Side-chain preferences of a nanobody modelled against a peptidylprolyl isomerase

The target is a peptidylprolyl isomerase, or possibly one domain of it, an enzyme that interconverts cis and trans peptide bonds preceding proline.

Target sequence: MLCLVCPQAKEGFTETSSGLQYKVLQEGSGENPTTGQMIAADYTGWLEDFESDKKFDSSRDRRQPLKFQVGIGKVIKGWDEALLDMKVGERRQIVVPPSLGYGSRSIGPIPAGSTLYFDVELKSIGAR

Starting nanobody: EVQLVESGGGLVQAGGSLRLSCVASGITIDGRPMAWYRQPPGNERDWVATIVGLMIMSADSVKGRFTVSRDNAKNTLYLQMNSLEPEDTATYYCWDYDTAIWGQGTLVTVSS

Predicted starting complex, target first:
């Protein structure tokens, strides 16, 4: 059943069965991470669209990639799905619907029900 | 009963540093969306910074100067404040998004 009021996937993006959309900007190589592995990722997040004036966070501004165990809910669902499907060196734009983000919560600068736009890059798998 | 207790406030000269603590009881802070707010004298509470899981977001006015962290073993949220300015003078509050509970606040006064 098509959702008559849902936005269509952005041009050039692939939509997964969860509703996550992504576009590969840079290919990576090697294996994907497995659930529970430590990874390091760089990201920038925006409201409304990529590169908008509504950037709410970026690891690149801190010059410190985010390190975490992937696939176990340490980050929003859209991130876990995307990063488990990426290889080291891969960079993606992802469009995270509220159901895969913060849902109906208002979190800091992010209004309730927000769709989130991220540029994410998988920097490494493992403690380093 | 959920309780948040802030401490570490005080008088500090401009350019100085302070670390605020927020000890939680009745909840486990690991992974929870939590925040720091501040209320300057005579003004409304302003958002300072939020931590959700491992992501940290902060107000532009404090970016690069304030850092949020948590120590899950001590069930404590921290706000490290560096390069303090007189406009940082406020009562600082810890906030838990899930329960909508505030702490009682800790006063920070920054003198020139």
């Amino acid at each position: 059943m098509l959702c008559l009021v849902c936005p269509q996937a952005k041009e050039g993006f692939t939509e997964t069965s969860s509703g996550l959309q992504y576009k590969v900007l840079q290919e990576g190589s090697g294996e994907n991470p497995t659930t529970g592995q430590m990874i390091a990722a760089d990201y920038t997040g925006w409201l409304e669209d990529f590169e908008s004036d509504k950037k709410f966070d970026s690891s690149r501004d801190r010059r410190q990639p985010l390190k975490f165990q992937v696939g176990i809910g340490k980050v929003i669902k859209g991130w876990d799905e995307a990063l488990l499907d990426m290889k080291v060196g891969e960079r993606r734009q992802i469009v995270v619907p509220p159901s895969l983000g913060y849902g109906s919560r208002s979190i800091g600068p992010i209004p309730a029900g927000s769709t989130l736009y991220f540029d994410v890059e998988l920097k490494s798998i493992g403690a380093r | 009963e959920v309780q948040l207790v802030e401490s570490g406030g005080g008088l500090v000269q401009a350019g100085g540093s302070l670390r605020l603590s927020c000890v939680a009881s009745g909840i486990t802070i690991d992974g929870r969306p939590m925040a720091w707010y501040r209320q300057p004298p005579g003004n409304e509470r302003d958002w300072v910074a939020t931590i959700v899981g491992l992501m940290i977001m902060s107000a532009d006015s404090v970016k690069g100067r304030f850092t949020v962290s948590r120590d899950n073993a001590k069930n404590t949220l921290y706000l490290q404040m560096n390069s303090l300015e007189p406009e940082d003078t406020a009562t600082y509050y810890c906030w838990d998004y899930d329960t909508a509970i505030w702490g009682q606040g800790t006063l920070v006064t920054v003198s020139s």

The target's site comprises Tyr43, Phe56, Asp57, Leu66 and Phe68 on strands, Trp79 and Tyr102 in helices, and the loops Gly73–Ile76 and Arg105–Ile110. The nanobody, numbered sequentially and not by an antibody scheme, meets it mainly through CDR2 and CDR3, with framework Trp47 resting on target Gly108 and Pro109. All structures are computed, and every verdict on binding is a prediction from them, not a measurement. Each mutant is compared with the working design, the best obtained up to that point.

(1) The Asp30→Glu/Leu54→Tyr/Asp98→Tyr change is predicted to hurt binding severely. Beforehand, CDR2 Leu54 lies against target Leu66 and Phe68, CDR3 Asp98 forms a salt bridge with target Arg105, and CDR1 Asp30 has no stable partner. The mutant cannot be placed reliably on the target, so crowding at 54 and loss of charge at 98 remain only plausible causes.

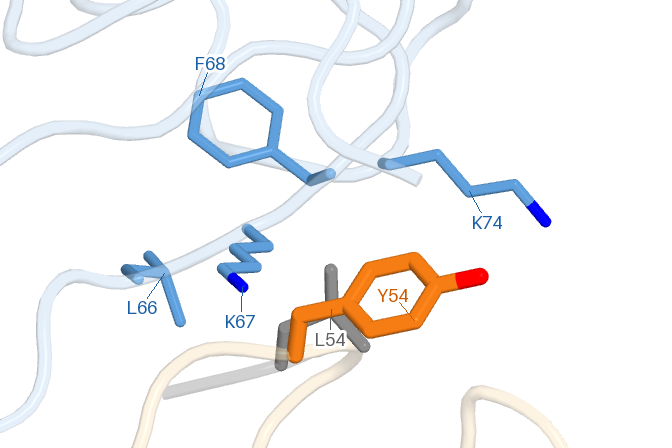
Leu54→Tyr near target Leu66, Phe68 and Lys74, with the old side chain gray, the new one orange and target residues blue. Here and below, any dashes link polar atoms that lie close in one sampled model; the discussion ignores those that don't recur across predictions.

(2) For the Gly53→Gln mutant, we would expect stronger binding than the working design's. This CDR2 glycine only grazes target Lys74, whereas glutamine packs against target Lys74 and Val75 and hydrogen-bonds to the backbone of Gly73, Val75 and Ile76. Its amide appears well suited to the loop's exposed peptide groups. Binder Val52 also gains contact with target Ile107, and the swap is carried forward.

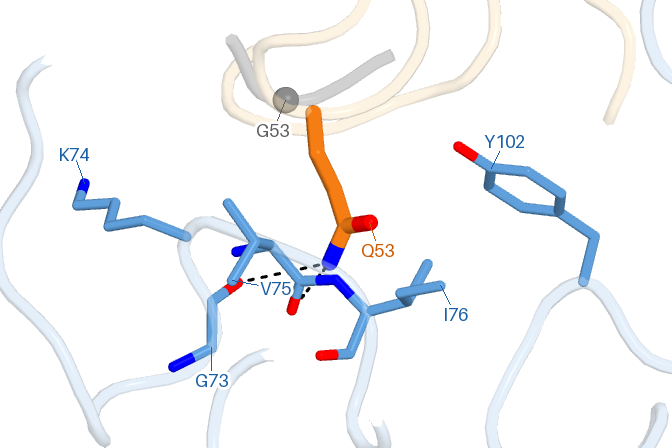
Gly53→Gln beside target Gly73, Lys74, Val75 and Ile76.

(3) Pro33→Ile/Ile56→Val weakens predicted affinity. In CDR1, isoleucine keeps proline's contact with target Ile107 and adds Arg105, while binder position 56 stays peripheral. However, binder Asp98 loses its salt bridge, Tyr97 its hydrogen bond to target Gly108, and Met55 its contact with target Phe118. These losses may outweigh the added packing.

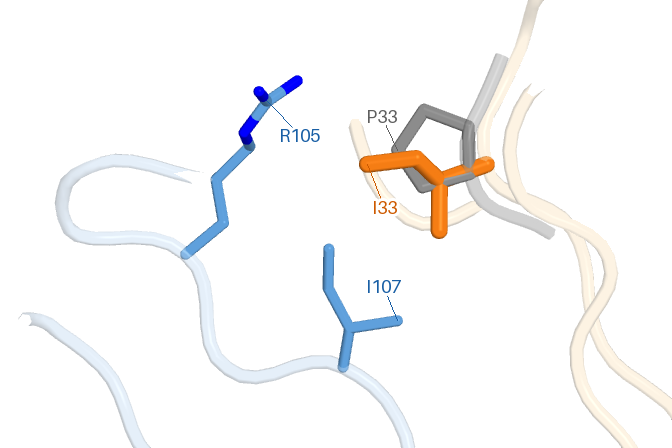
Pro33→Ile beside target Arg105 and Ile107.

(4) Leu54→Ala/Met57→Leu/Tyr97→Glu is computed to stabilize binding. Alanine gives up packing on target Leu66, Phe68 and Lys74 but forms a main-chain hydrogen bond with Lys74. Binder residue 57 moves from target Phe56, Pro109 and Ile110 to Asp57. In CDR3, tyrosine's contacts with target Ile107 and Gly108 give way to glutamate packing on Arg105 and bonding to the Ser106 backbone. Polar pairing thus seems to compensate for lost hydrophobic contact, although the swaps are not separated here. All three enter the working design.

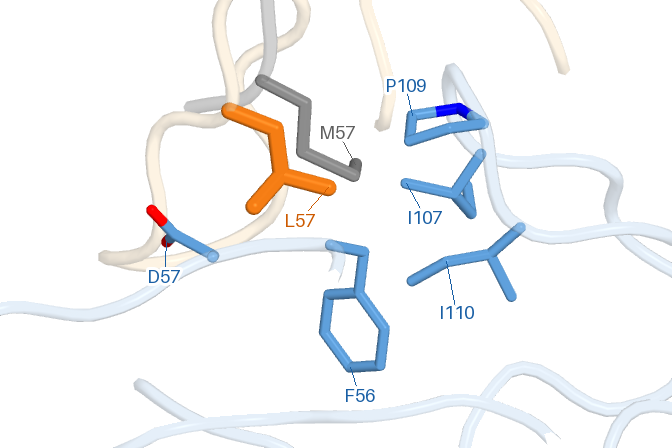
Met57→Leu among target Phe56, Asp57, Pro109 and Ile110.

(5) With Asp30→Glu, predicted engagement of the target is essentially unchanged. The longer side chain turns a glancing contact with target Lys74 into a salt bridge, while binder Glu97 ceases to pack on target Arg105. An exposed ion pair often gains little over hydration, which may apply here. The swap is not retained.

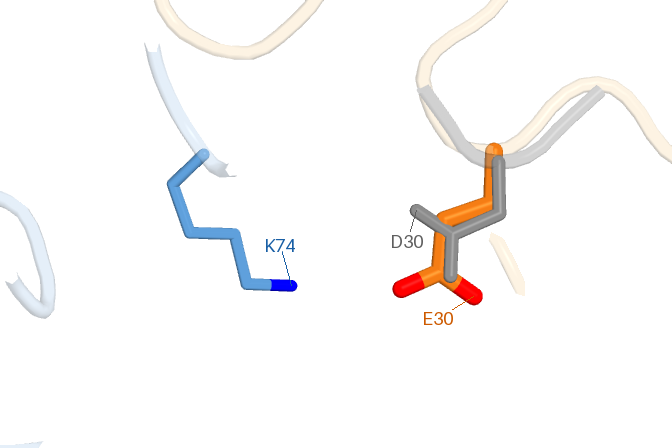
Asp30→Glu beside target Lys74.

(6) The Met55→Phe/Thr99→Ser change is predicted to be neutral for binding. Phenylalanine preserves methionine's packing on target Tyr43 and Trp79 and also reaches Leu66 and Val75; binder position 99 remains out of steady contact. This hydrophobic pocket apparently accepts a ring without rewarding it, and Met55 stays.

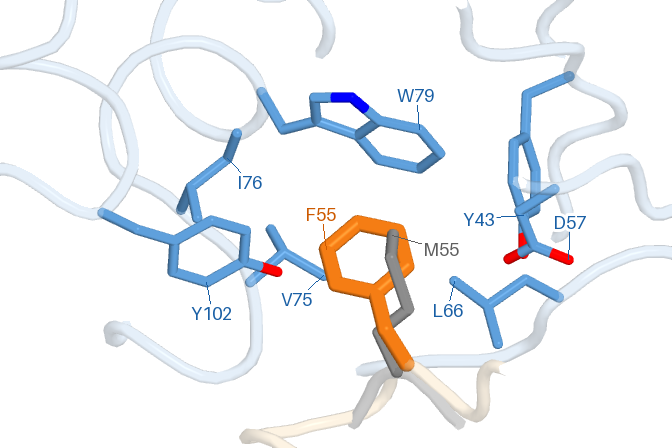
Met55→Phe among target Tyr43, Leu66, Val75 and Trp79.

(7) For Glu97→Asp/Asp98→Gln, we would expect much weaker binding. Binder Asp97 takes over the salt bridge to target Arg105, which Gln98 scarcely reaches, but lacks glutamate's bond to the Ser106 backbone. Binder Pro33 also leaves target Ile107. One short acid seems a poor substitute for neighbouring acids with separate roles.

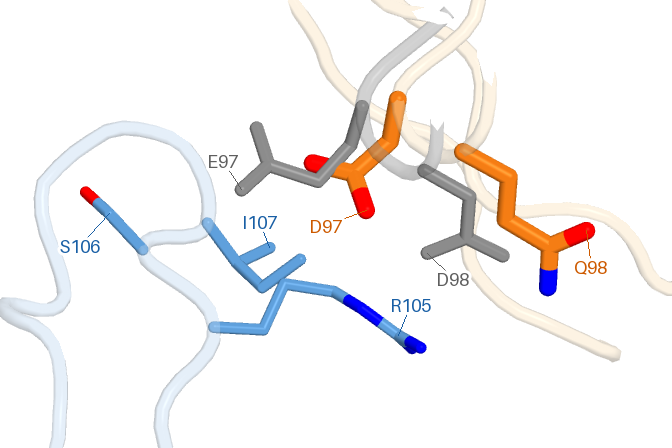
Glu97→Asp/Asp98→Gln near target Arg105, Ser106 and Ile107.

(8) The reversion Ala54→Leu sharply lowers predicted affinity. Leucine keeps the main-chain bond to target Lys74 and adds packing on Phe68 and Lys74. Across the site, however, binder Pro33 loses target Ile107, and Glu97 loses both Arg105 and Ser106. This single swap shows that alanine matters in the present background, perhaps because a larger residue shifts how the nanobody sits.

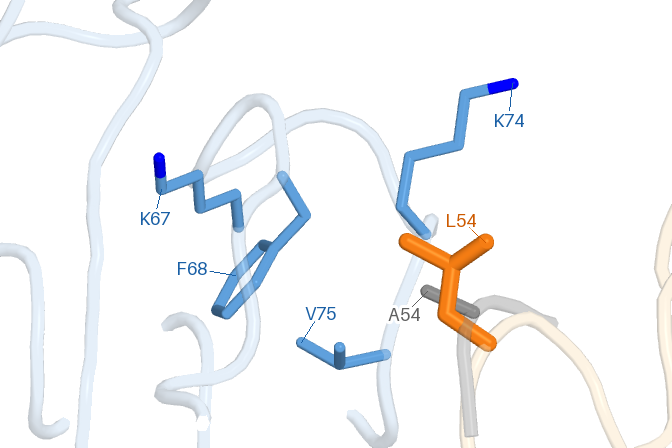
Ala54→Leu beside target Phe68, Lys74 and Val75.

(9) Asp30→Ser/Leu57→Ile/Glu97→Ile is computed to destabilize binding. Binder Ile57 adds target Ile107 and Pro109 to its contacts, but Ser30 drifts from target Lys74, and Ile97, whose side chain cannot hydrogen-bond, merely brushes target Ser106 and Ile107. Binder Thr50 replaces Pro33 against target Ile107. Any of the swaps could contribute to the decline.

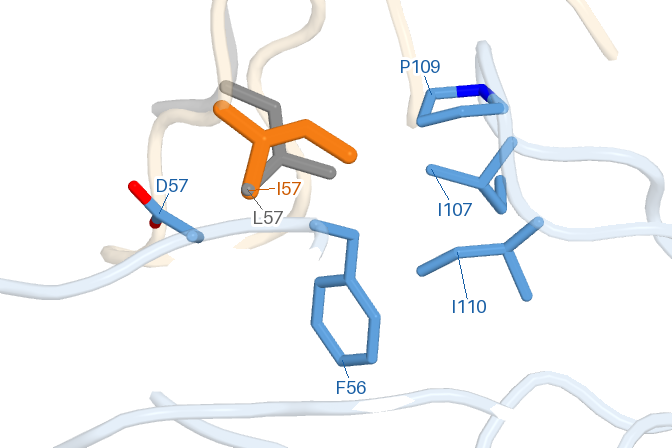
Leu57→Ile near target Asp57, Ile107 and Pro109.

(10) With Pro33→Ser/Gln53→Leu/Asp98→Ile, predicted engagement wanes. Serine retains little of proline's packing on target Arg105 and Ile107. Leucine covers target Lys74 to Ile76 but cannot reproduce glutamine's hydrogen bonds, and Ile98 makes no lasting contact. Binder Glu97 trades its bond to target Ser106 for a salt bridge with Arg105, which seems insufficient compensation.

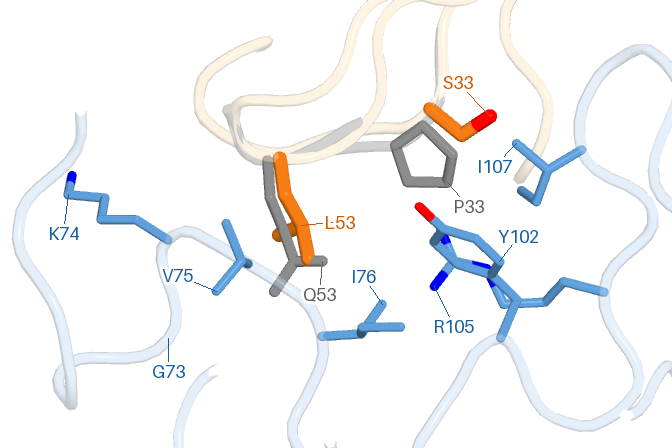
Gln53→Leu and Pro33→Ser near target Gly73–Ile76, Arg105 and Ile107.

(11) The Gln53→His/Leu57→Gln/Asp98→Asn change is predicted to hurt binding badly. It replaces the amide bonded to target Gly73 and Val75, makes the binder's contact with target Asp57 polar, and removes the charge paired with target Arg105. No dependable model of the complex emerges, so the cost cannot be apportioned.

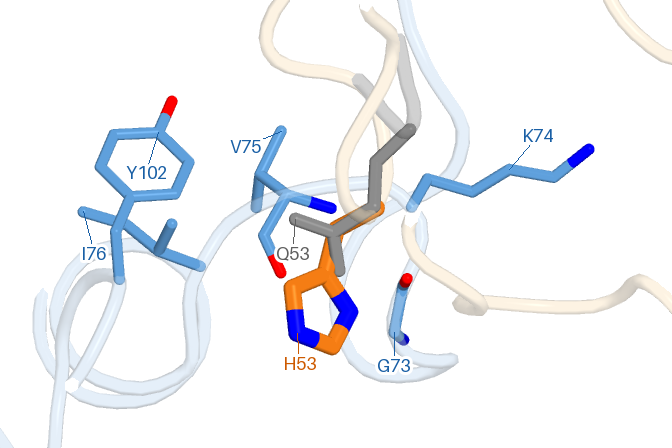
Gln53→His beside target Gly73, Lys74, Val75 and Ile76.

(12) For Leu57→Ile alone, we would expect weaker binding than the working design's. Leucine packs on target Asp57; isoleucine adds Phe56 and Pro109. As in mutant 9, binder Thr50 gains target Ile107 while Pro33 loses it. Branching close to the backbone may alter the fit against this loop, cancelling the benefit of wider contact.

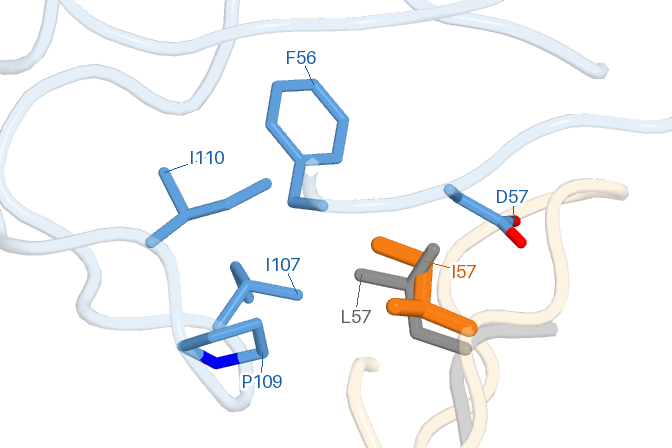
Leu57→Ile near target Phe56, Asp57 and Pro109.

(13) Asp30→Glu/Leu57→Met/Asp98→Asn reduces predicted affinity. Binder Glu30 only skims target Lys74 here, and Met57 extends to target Pro109 and Ile110. Uncharged Asn98 cannot keep the salt bridge to target Arg105, while binder Pro33 loses Arg105 and Glu97 its bond to Ser106. Since Glu30 is neutral alone, the other swaps are likelier causes.

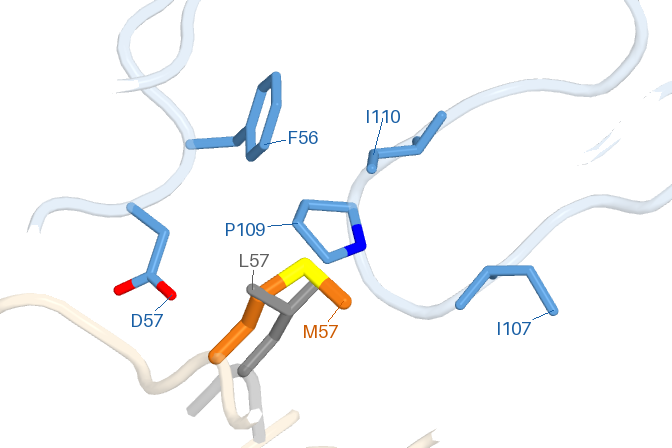
Leu57→Met near target Asp57, Pro109 and Ile110.

(14) Pro33→Gly/Leu57→Val/Glu97→Gln is computed to destabilize binding strongly. Glycine abandons proline's packing on target Arg105 and Ile107, and valine moves from target Asp57 to Phe56 and Pro109. Binder Gln97 still bonds to the target Ser106 backbone but no longer rests on Arg105. That bond alone evidently does not secure the interface, and glycine may also loosen CDR1.

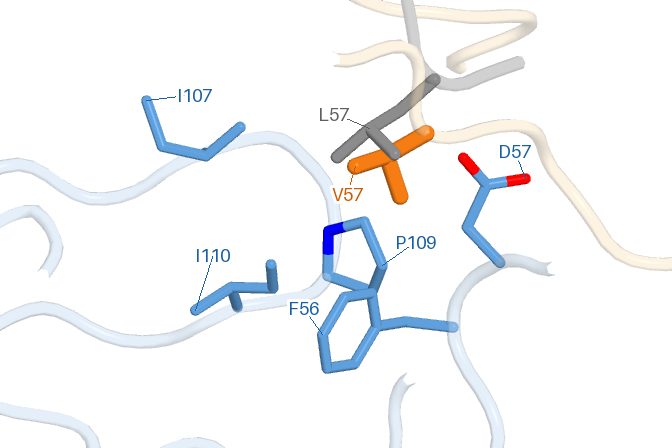
Leu57→Val near target Phe56, Asp57 and Pro109.

(15) With Leu57→Met/Glu97→Asp, predicted engagement declines. Methionine again adds target Pro109 and Ile110, while aspartate forms a salt bridge with target Arg105 in place of glutamate's packing there and its bond to Ser106. Charge is conserved, so reach may matter at 97, although methionine's share is unresolved.

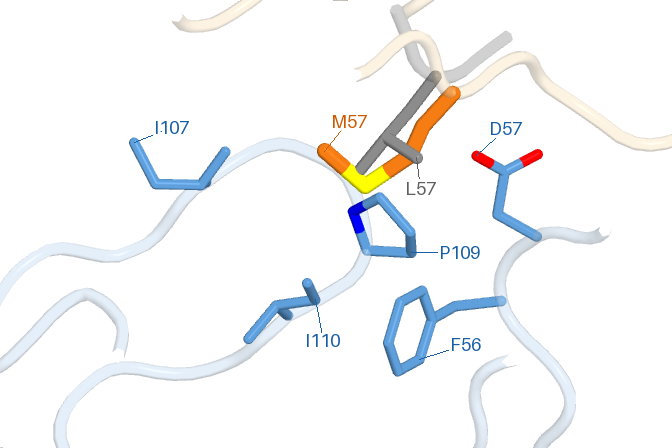
Leu57→Met beside target Asp57, Pro109 and Ile110.

(16) The Val52→Ile/Ala54→Asn change is predicted to hurt binding greatly. Both CDR2 residues gain contact: Ile52 adds target Arg105 and Ile107 to Tyr102, and Asn54 packs on target Lys74 while keeping the main-chain bond. Binder Pro33 again yields target Ile107, which Thr50 now touches. The result agrees with a size limit at 54, though Ile52 may also contribute.

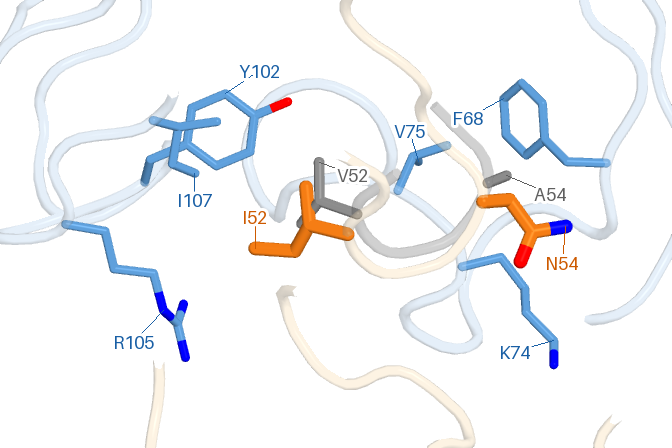
Ala54→Asn and Val52→Ile near target Lys74, Tyr102, Arg105 and Ile107.

(17) For Gln53→Glu/Glu97→Tyr, we would expect far weaker binding. Binder Glu53 still packs on target Lys74 and Val75 but loses the backbone hydrogen bonds, plausibly because a carboxylate cannot donate to carbonyl oxygens. Binder Tyr97 returns to target Ile107 and Gly108 at the expense of Arg105 and Ser106, and Pro33 loses its hold on Ile107.

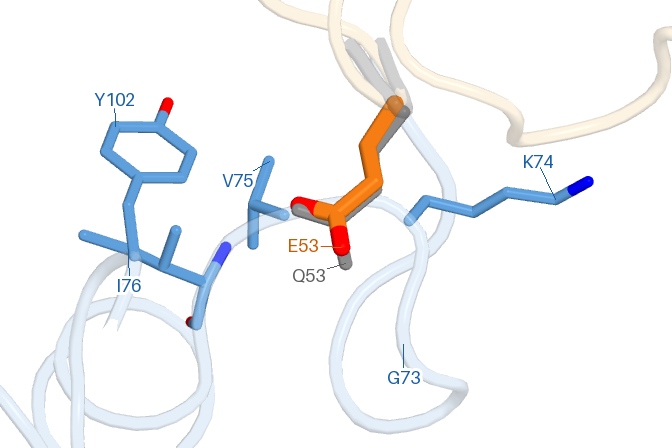
Gln53→Glu beside target Gly73, Lys74, Val75 and Ile76.

(18) Ser58→Tyr/Ala100→Lys improves predicted affinity. Neither position, in CDR2 and CDR3 respectively, touches the target consistently before or after, so the contacts do not explain the gain. An indirect effect on loop shape is conceivable. Both swaps join the working design.

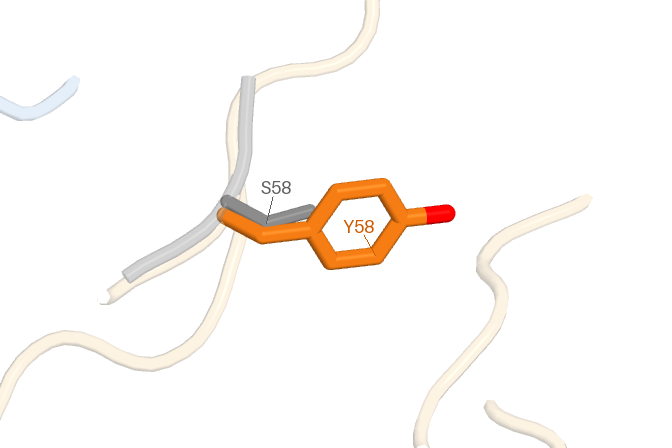
Ser58→Tyr, with no target residue close enough to be drawn.

(19) Val52→Glu/Ile56→Glu/Glu97→Trp is computed to destabilize binding severely. Acids replace a valine packed on target Tyr102 and Ile107 and an isoleucine near target Asp57, while a bulky indole replaces the glutamate bonded to target Ser106. The complex cannot be modelled with confidence; buried charge, repulsion and crowding are all possible reasons.

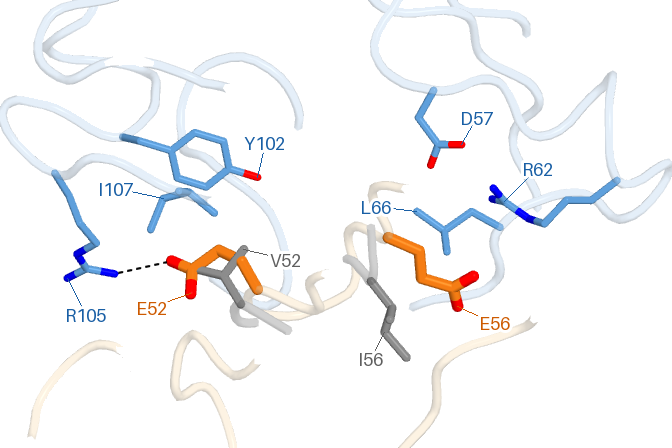
Val52→Glu and Ile56→Glu near target Asp57, Arg62, Tyr102 and Ile107.

The best design overall is mutant 18, carrying Gly53→Gln/Leu54→Ala/Met57→Leu/Ser58→Tyr/Tyr97→Glu/Ala100→Lys. Its interface is modelled confidently, and its predicted binding is far stronger than that of the starting nanobody.

Final nanobody: EVQLVESGGGLVQAGGSLRLSCVASGITIDGRPMAWYRQPPGNERDWVATIVQAMILYADSVKGRFTVSRDNAKNTLYLQMNSLEPEDTATYYCWDEDTKIWGQGTLVTVSS

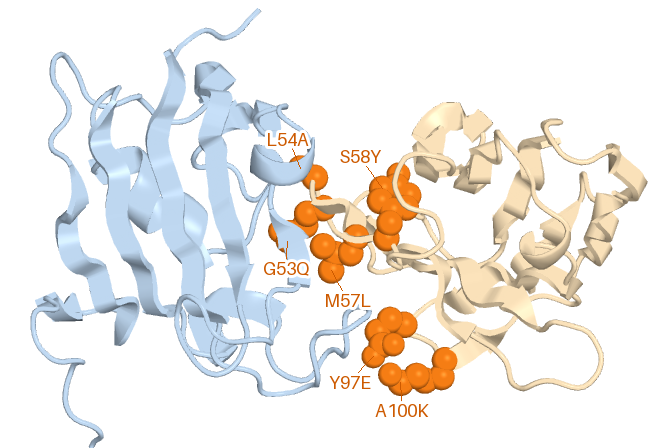
The final complex, with the target pale blue, the binder pale orange and side chains that differ from the start as orange spheres.

The predictions favor a hydrophobic centre flanked by polar anchors. At the centre, binder position 55 suits methionine or phenylalanine against target Tyr43 and Trp79. Binder Val52 covers target Tyr102 and Ile107, and Trp47 covers Gly108 and Pro109, while leucine is preferred to isoleucine at 57. On one flank, the target's Gly73–Ile76 loop favors a hydrogen-bonding glutamine at 53 and a small residue, alanine, at 54. On the other, the best design places Pro33 on target Arg105 and Ile107, Glu97 at the Ser106 backbone and Asp98 against Arg105, although the evidence for these residues comes from combined swaps. Binder Tyr58 and Lys100 are favored as a pair, for reasons unknown.

The predictions argue against bulk at 54, removal of the amide at 53 or the charge at 98, and swaps that draw Pro33 away from target Ile107. Added local contact is a poor guide, since it repeatedly accompanies a loss elsewhere in the interface.